# Nanobody variants against a bacterial CinA C-terminal domain-containing protein

The target was a bacterial CinA C-terminal domain-containing protein.

Target sequence: MVKSGTLDVPPELLDRYGAVSEEVVSAMAEGVQRQFAVAAALAITGIAGPGGGTPEKPVGTVWLAARFGAETRALKRMFPGDRGEIRARSAQAALDLLRRLLANVP

Starting nanobody, numbered sequentially along the chain: QVQLQESGGGLVQPGGSLRLSCAASGTLSSTGRVGWYRQAPGKERELVASIRNRNTFHYAESVEGRFTISRDNVKNTLYLQMNSLKPEDTAMYYCRDDESNSWGQGTQVTVSS

The predicted pose of the binder on its target:
């Protein structure tokens, strides 16, 4: 699991959707922005392995969110490889998502 | 009951663009998920793009960077701007409002050289 900020994530979102979900990753990014009073934030949650996967959310399942101003974008990725590769790919994808959000491009 | 009507589909060459519209008879959900789905022949309907809580945007990996979802709350209309279209984007496109469990009738998009 990749985590970049879990402050102020409502417990009911975790219970209802699980930690690896659009709802939780979006709340994480919103929480980071609010907690640190910054204009831009990103968050990552996922299953880097070697364990923790399920058939519905196998190892390599990653949700990413980027927030700038009042807009949040969230993406899902399936990354191959071991734990280190999944974590590295997740970080790169999250930075690219934030770059695109800041540049106001798709 | 919210009724949804899609339009803007058509035949386009690879690399082309289309803009889909979804007119709603009532108010589209402001706090729930509203979005676009597509279904190619022989495949299951898949989520393409959505807006939740007016400010949280999600895109399927296959369309990320090429498609942009937006909504106009005055006109009660959901849009999908589709750029850099590929033959793989060929499908019937549907609008959905999760809160009302409403679907439109669909609009066909065909990308062929």
């Amino acid at each position: 699991m990749v985590k970049s900020g879990t402050l102020d994530v409502p417990p009911e979102l975790l219970d209802r959707y699980g930690a690896v979900s659009e709802e939780v990753v979006s709340a994480m990014a919103e929480g980071v922005q609010r907690q640190f009073a910054v204009a831009a934030a990103l968050a990552i949650t996922g299953i880097a392995g070697p364990g923790g996967g399920t058939p519905e959310k196998p190892v390599g399942t990653v949700w990413l969110a980027a927030r700038f101003g009042a807009e949040t974008r969230a993406l899902k990725r399936m990354f191959p490889g071991d734990r280190g590769e999944i974590r590295a790919r997740s970080a790169q994808a999250a930075l690219d998502l934030l770059r695109r959000l800041l540049a106001n491009v798709p | 009951q919210v009724q949804l009507q899609e339009s803007g589909g058509g035949l386009v060459q690879p690399g082309g663009s289309l803009r889909l519209s979804c007119a709603a008879s009532g108010t589209l959900s402001s706090t729930g998920r509203v979005g676009w789905y597509r279904q190619a022949p022989g495949k299951e309907r898949e989520l393409v793009a959505s807006i939740r809580n007016r400010n949280t945007f999600h895109y399927a990996e296959s369309v990320e960077g090429r498609f942009t979802i937006s909504r106009d709350n005055v006109k009660n209309t959901l849009y999908l701007q589709m750029n850099s279209l590929k033959p793989e984007d060929t499908a019937m496109y549907y609008c959905r409002d999760d809160e009302s469990n409403s679907w439109g009738q669909g609009t066909q998009v065909t990308v062929s050289s």

All structures and binding outcomes described here were computed, not measured.

## 1. p.Phe57Arg

The predicted binding call for p.Phe57Arg was a loss relative to the starting design. Phe57, in the nanobody's CDR2, had packed against target Glu71, while its backbone formed hydrogen bonds with the backbone of Thr72 and Ala74 in a target strand. With arginine there, the complex could not be modelled reliably.

A positive charge near Glu71 might have looked attractive, but the result suggested that a flat aromatic ring supported this strand pairing better than a flexible, charged chain. The starting design remained the current lead.

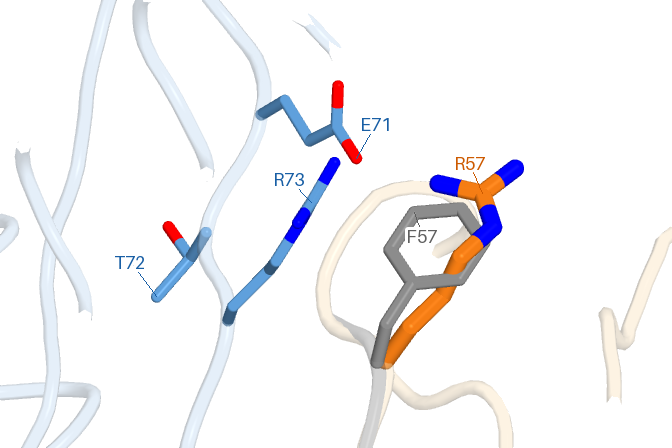
The p.Phe57Arg site with the old side chain in gray, the new one in orange, and target Glu71, Thr72 and Arg73 in blue. The close-ups each come from a single predicted structure, whose polar contacts are dashed; only those that persist from model to model count as bonds in the text.

## 2. p.His58Val

The bottom line on p.His58Val was improved predicted binding. In CDR2, His58 had rested against target Trp63 and made a hydrogen bond to the backbone of Ala74. Valine gave up that bond, kept the Trp63 contact and also packed against Glu22 on a target helix.

Valine is compact, nonpolar and well suited to an extended backbone, so its fit between Trp63 and Glu22 probably outweighed the lost hydrogen bond. This variant became the current lead.

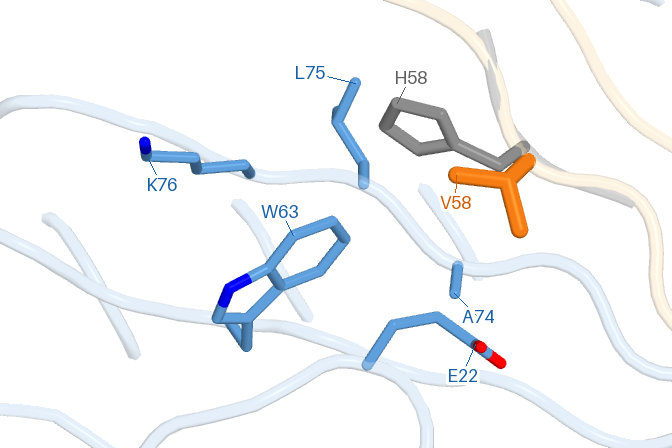
The p.His58Val site with target Glu22, Trp63, Ala74, Leu75 and Lys76.

## 3. p.Thr56Ile

One would expect the p.Thr56Ile variant to bind the target more tightly than the current lead. Thr56 of CDR2 had packed only against target Thr72. Isoleucine held that contact and reached Ser26, spanning the gap between strand and helix. Nearby, nanobody Arg52 gained packing against target Glu23.

Isoleucine keeps the branched shape of threonine but trades the hydroxyl for more hydrocarbon, which plausibly filled this space better. The mutation joined p.His58Val in the current lead.

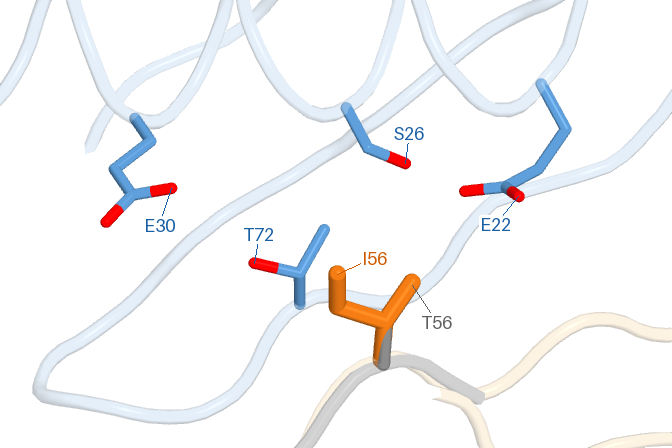
The p.Thr56Ile site with target Glu22, Ser26, Glu30 and Thr72.

## 4. p.Phe57Tyr

For the p.Phe57Tyr variant, predicted binding was on par with that of the current lead. Like phenylalanine, tyrosine lay against target Glu71 and kept the backbone hydrogen bonds to Thr72 and Ala74.

The added hydroxyl found no new partner. Together with the arginine result, this suggested that the ring was the useful feature at this position. Phe57 was retained.

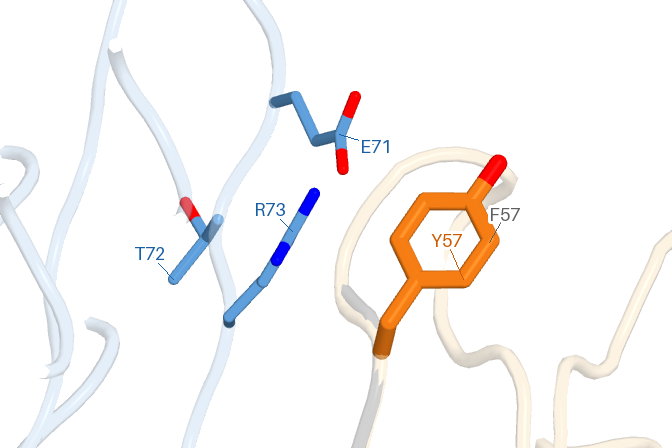
The p.Phe57Tyr site with target Glu71, Thr72 and Arg73.

## 5. p.Arg52Asp

Predicted engagement of the target by the p.Arg52Asp variant waned sharply. In the current lead, Arg52 of CDR2 formed a salt bridge with target Glu22 and packed against Glu23. The aspartate variant gave no dependable bound structure.

The mutation removed the salt bridge and put a negative charge near these acidic helix residues, so both lost attraction and added repulsion could have contributed. It was not carried forward.

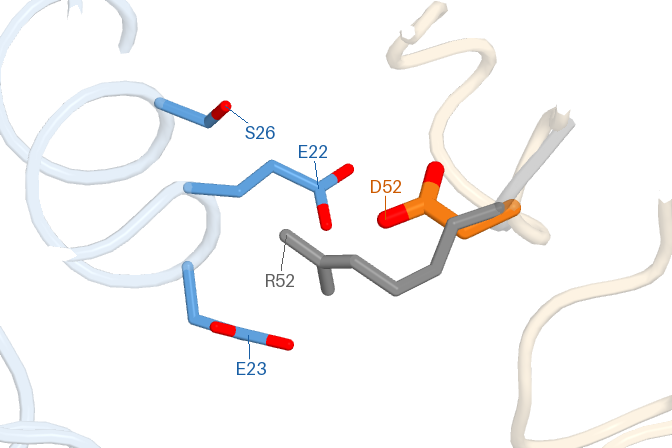
The p.Arg52Asp site with target Glu22, Glu23 and Ser26.

## 6. p.Arg52Asn

The computed binding call for p.Arg52Asn was a large loss. Arginine's contacts with target Glu22 and Glu23 gave way to a complex whose arrangement was uncertain.

Asparagine is neutral, so repulsion alone could not account for the losses at this position. Its amide can donate hydrogen bonds, but it probably lacked the charge and reach to stand in for arginine. The current lead was kept.

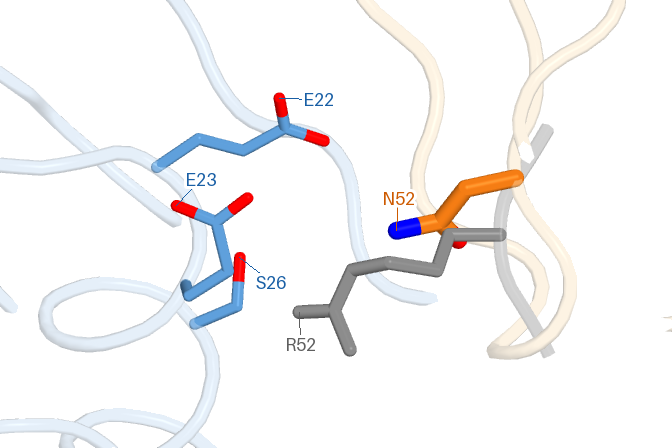
The p.Arg52Asn site with target Glu22, Glu23 and Ser26.

## 7. p.Arg52Pro

The bottom line on p.Arg52Pro was much poorer predicted binding. The nanobody could no longer be placed on the target with confidence.

Proline offers no charge to pair with target Glu22 and little reach toward Glu23. Its ring might also have distorted CDR2, although the earlier substitutions suggested that losing arginine was enough. The mutation was dropped.

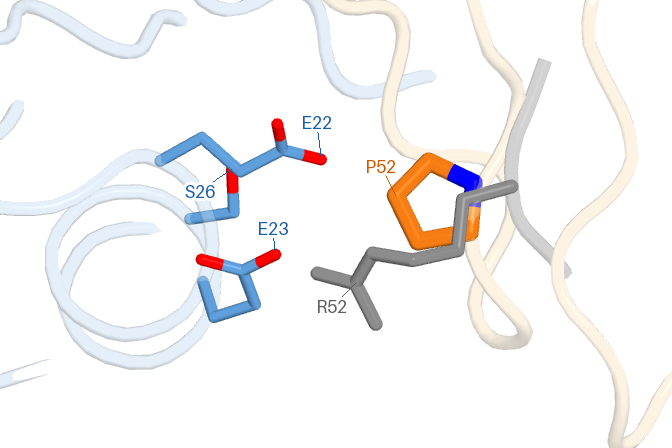
The p.Arg52Pro site with target Glu22, Glu23 and Ser26.

## 8. p.Arg52Leu

One would expect the p.Arg52Leu variant to bind far more weakly than the current lead. No reliable binding arrangement emerged.

Leucine could in principle mimic the hydrocarbon stretch of arginine and pack against target Glu23, but it cannot form a salt bridge with Glu22. Nonpolar bulk, which had helped at nanobody position 56, appeared insufficient beside these carboxylates. Arg52 stayed.

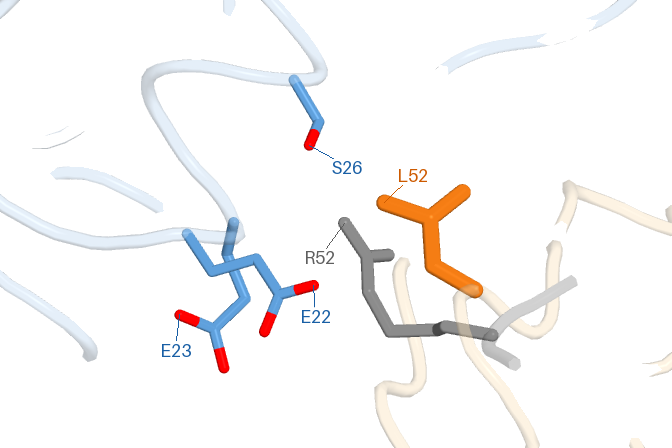
The p.Arg52Leu site with target Glu22, Glu23 and Ser26.

## 9. p.Arg52Ala

With p.Arg52Ala, modelled binding was much weaker than that of the current lead. The position of the nanobody on the target was again unresolved.

Alanine trims the side chain to a methyl group without adding charge or bulk. This pointed to the missing arginine, with its hold on target Glu22 and Glu23, as the common cause of the losses here. The current lead was unchanged.

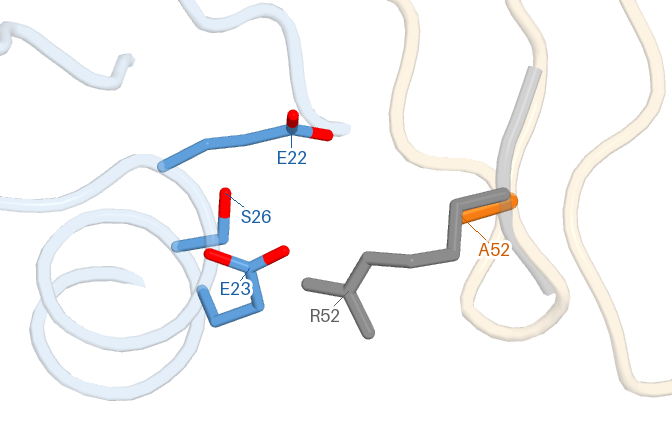
The p.Arg52Ala site with target Glu22, Glu23 and Ser26.

## 10. p.Asn55His

Predicted engagement of the target by the p.Asn55His variant persisted essentially unchanged. Asn55 of CDR2 had hydrogen-bonded to the backbone of Ala70 in a target loop, while its own backbone paired with Thr72. Histidine preserved the Thr72 pairing and replaced the Ala70 bond with one to Glu30 on the helix.

One polar interaction seemed to have been exchanged for another of similar value. Asn55 remained in the current lead.

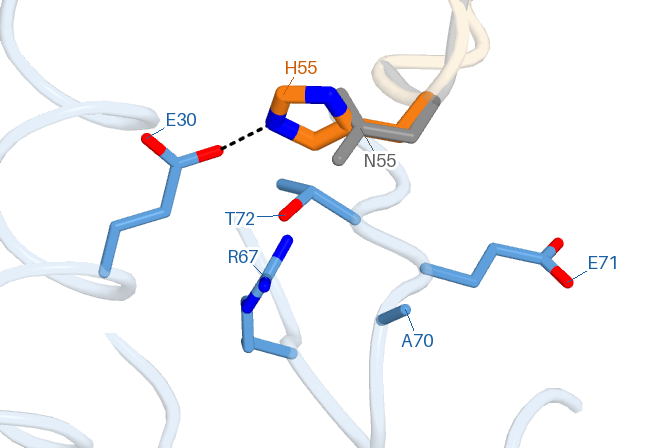
The p.Asn55His site with target Glu30, Arg67, Ala70, Glu71 and Thr72.

## 11. p.Asn55Trp

The predicted binding call for p.Asn55Trp was a loss. Tryptophan kept the backbone pairing with target Thr72 and exchanged the Ala70 hydrogen bond for one to Glu30.

Histidine had made the same exchange without a penalty, so the contacts did not explain the difference. The larger, more hydrophobic indole may have been harder to accommodate among polar neighbors. The mutation was not adopted.

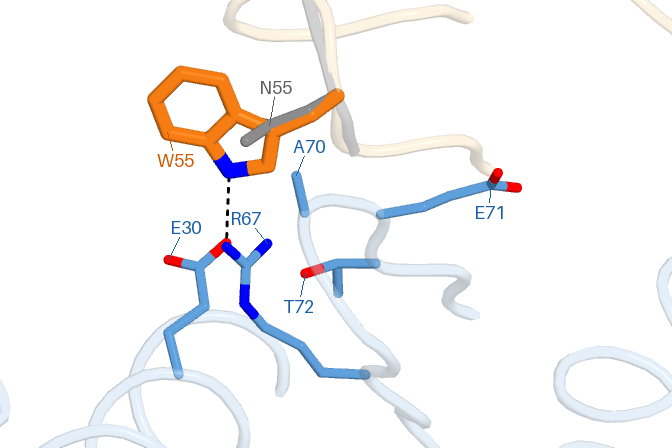
The p.Asn55Trp site with target Glu30, Arg67, Ala70, Glu71 and Thr72.

## 12. p.Asn55Leu

The bottom line on p.Asn55Leu was poorer predicted binding. The backbone still paired with target Thr72, but leucine packed against Ala70 where asparagine had made a hydrogen bond.

Leucine is close to asparagine in size, which suggested that polarity mattered here as well as bulk. The nonpolar contact apparently did not repay the lost bond, and Asn55 was kept.

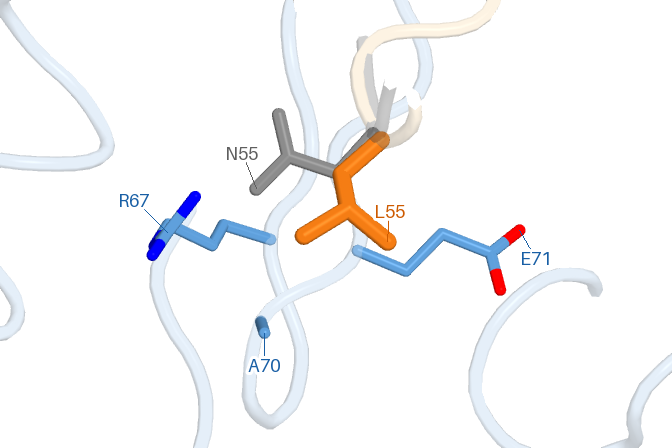
The p.Asn55Leu site with target Arg67, Ala70 and Glu71.

## 13. p.Arg52Tyr

One would expect the p.Arg52Tyr variant to bind much less tightly than the current lead. Its complex was too uncertain for contacts to be assigned.

Tyrosine is long and has a hydroxyl that can donate a hydrogen bond to a carboxylate, yet it did not replace arginine beside target Glu22 and Glu23. This strengthened the inference that positive charge was needed. The current lead stood.

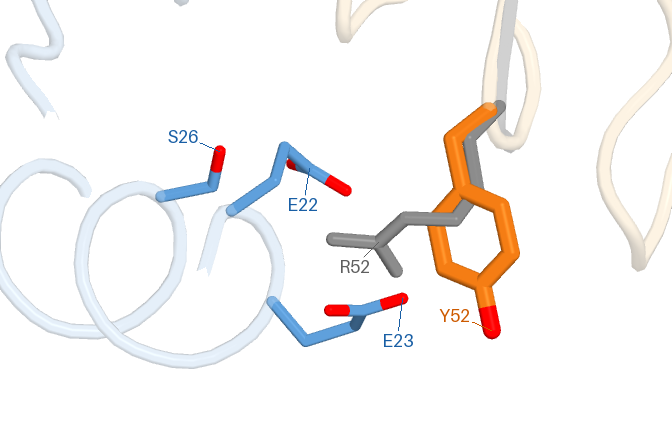
The p.Arg52Tyr variant laid onto the earlier design's pose, with target Glu22, Glu23 and Ser26.

## 14. p.Asn55Phe

Modelled binding of the p.Asn55Phe variant was weaker than that of the current lead. Like leucine, phenylalanine kept the backbone pairing with target Thr72 and packed against Ala70 instead of hydrogen-bonding to it.

The Thr72 pairing survived all these substitutions, so the differences probably arose from the side chains. Modestly sized polar residues appeared to suit the site better than hydrophobic ones. The mutation was set aside.

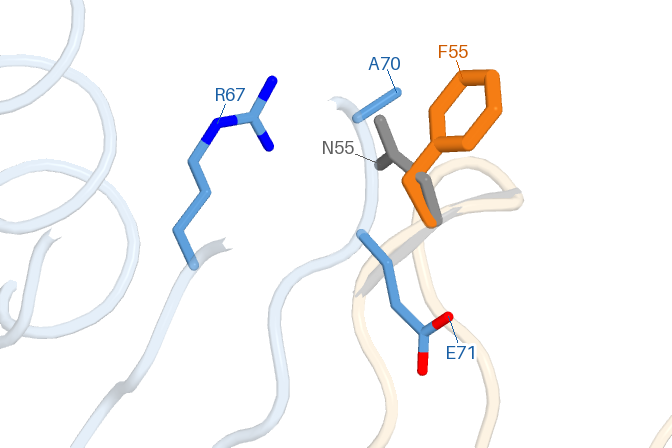
The p.Asn55Phe site with target Arg67, Ala70 and Glu71.

## 15. p.Arg52Ile

Predicted engagement of the target by the p.Arg52Ile variant fell steeply. No trustworthy model of the complex was obtained.

Isoleucine is shorter than arginine and cannot pair with the charge of target Glu22. As with leucine, hydrocarbon alone seemed a poor match for this acidic patch. Arg52 was retained.

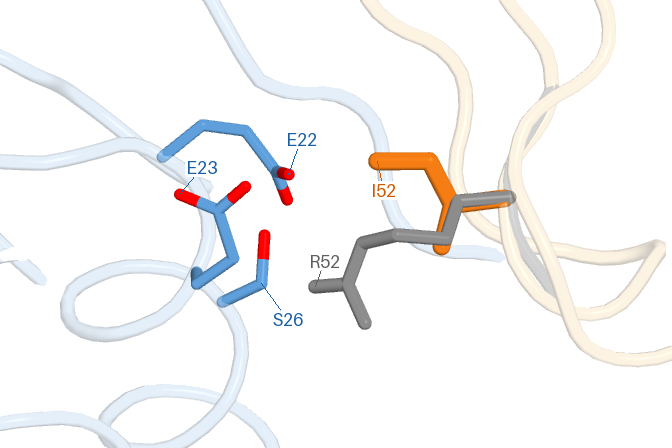
The p.Arg52Ile variant laid onto the earlier design's pose, with target Glu22, Glu23 and Ser26.

## 16. p.Tyr59Ser

The computed binding call for p.Tyr59Ser was a gain. Tyr59 of CDR2 had made a backbone hydrogen bond with target Ala74, whereas serine only grazed Ala74 and Leu75. In the nanobody framework, Glu64 recovered the packing against target Arg100 that it had shown in the starting design.

The contacts at position 59 did not explain the improvement. Removing the large ring may have let the neighboring framework settle more favorably against the target. This variant became the current lead.

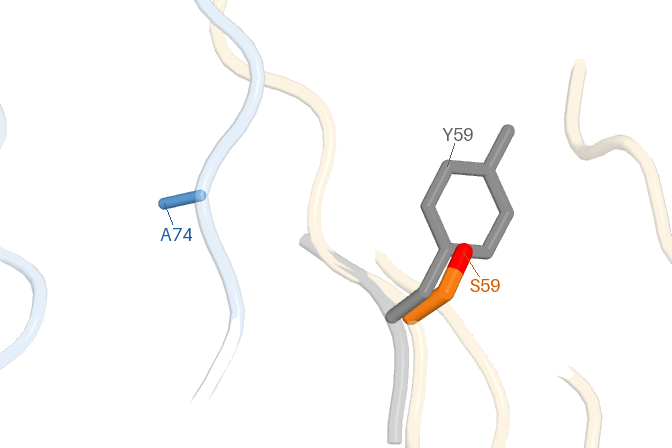
The p.Tyr59Ser site with target Ala74.

## The final design and what the target favors

The best design overall was p.Thr56Ile + p.His58Val + p.Tyr59Ser. Its interface was modelled with confidence, and it was predicted to bind far better than the starting nanobody.

Final sequence: QVQLQESGGGLVQPGGSLRLSCAASGTLSSTGRVGWYRQAPGKERELVASIRNRNIFVSAESVEGRFTISRDNVKNTLYLQMNSLKPEDTAMYYCRDDESNSWGQGTQVTVSS

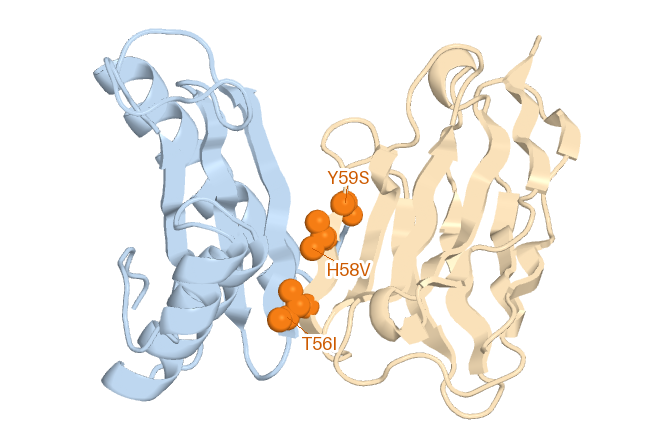
The whole final complex, with the target in pale blue, the nanobody in pale orange and the side chains that differ from the start as orange spheres.

The predictions favored positive charge facing the target's acidic helix. Nanobody Arg52 formed a salt bridge with Glu22, and Arg33 of CDR1 paired with Glu22 and Glu23. Farther along the interface the charges were reversed, with framework Glu61 pairing with target Arg77, and Glu64 with Arg77 and Arg100. Of these nanobody residues, only Arg52 was varied.

Between the charged patches, the models favored CDR2 running alongside the target strand, with backbone hydrogen bonds from positions 55 and 57 to Thr72 and Ala74. The preferred side chains were asparagine or histidine at 55, an aromatic ring at 57 against target Glu71, and branched nonpolar residues at 56 and 58 against target Ser26, Thr72, Glu22 and Trp63. Serine was preferred to tyrosine at 59.

The predictions argued against arginine at 57, hydrophobic side chains at 55 and, most strongly, any of the acidic or neutral replacements tried for Arg52.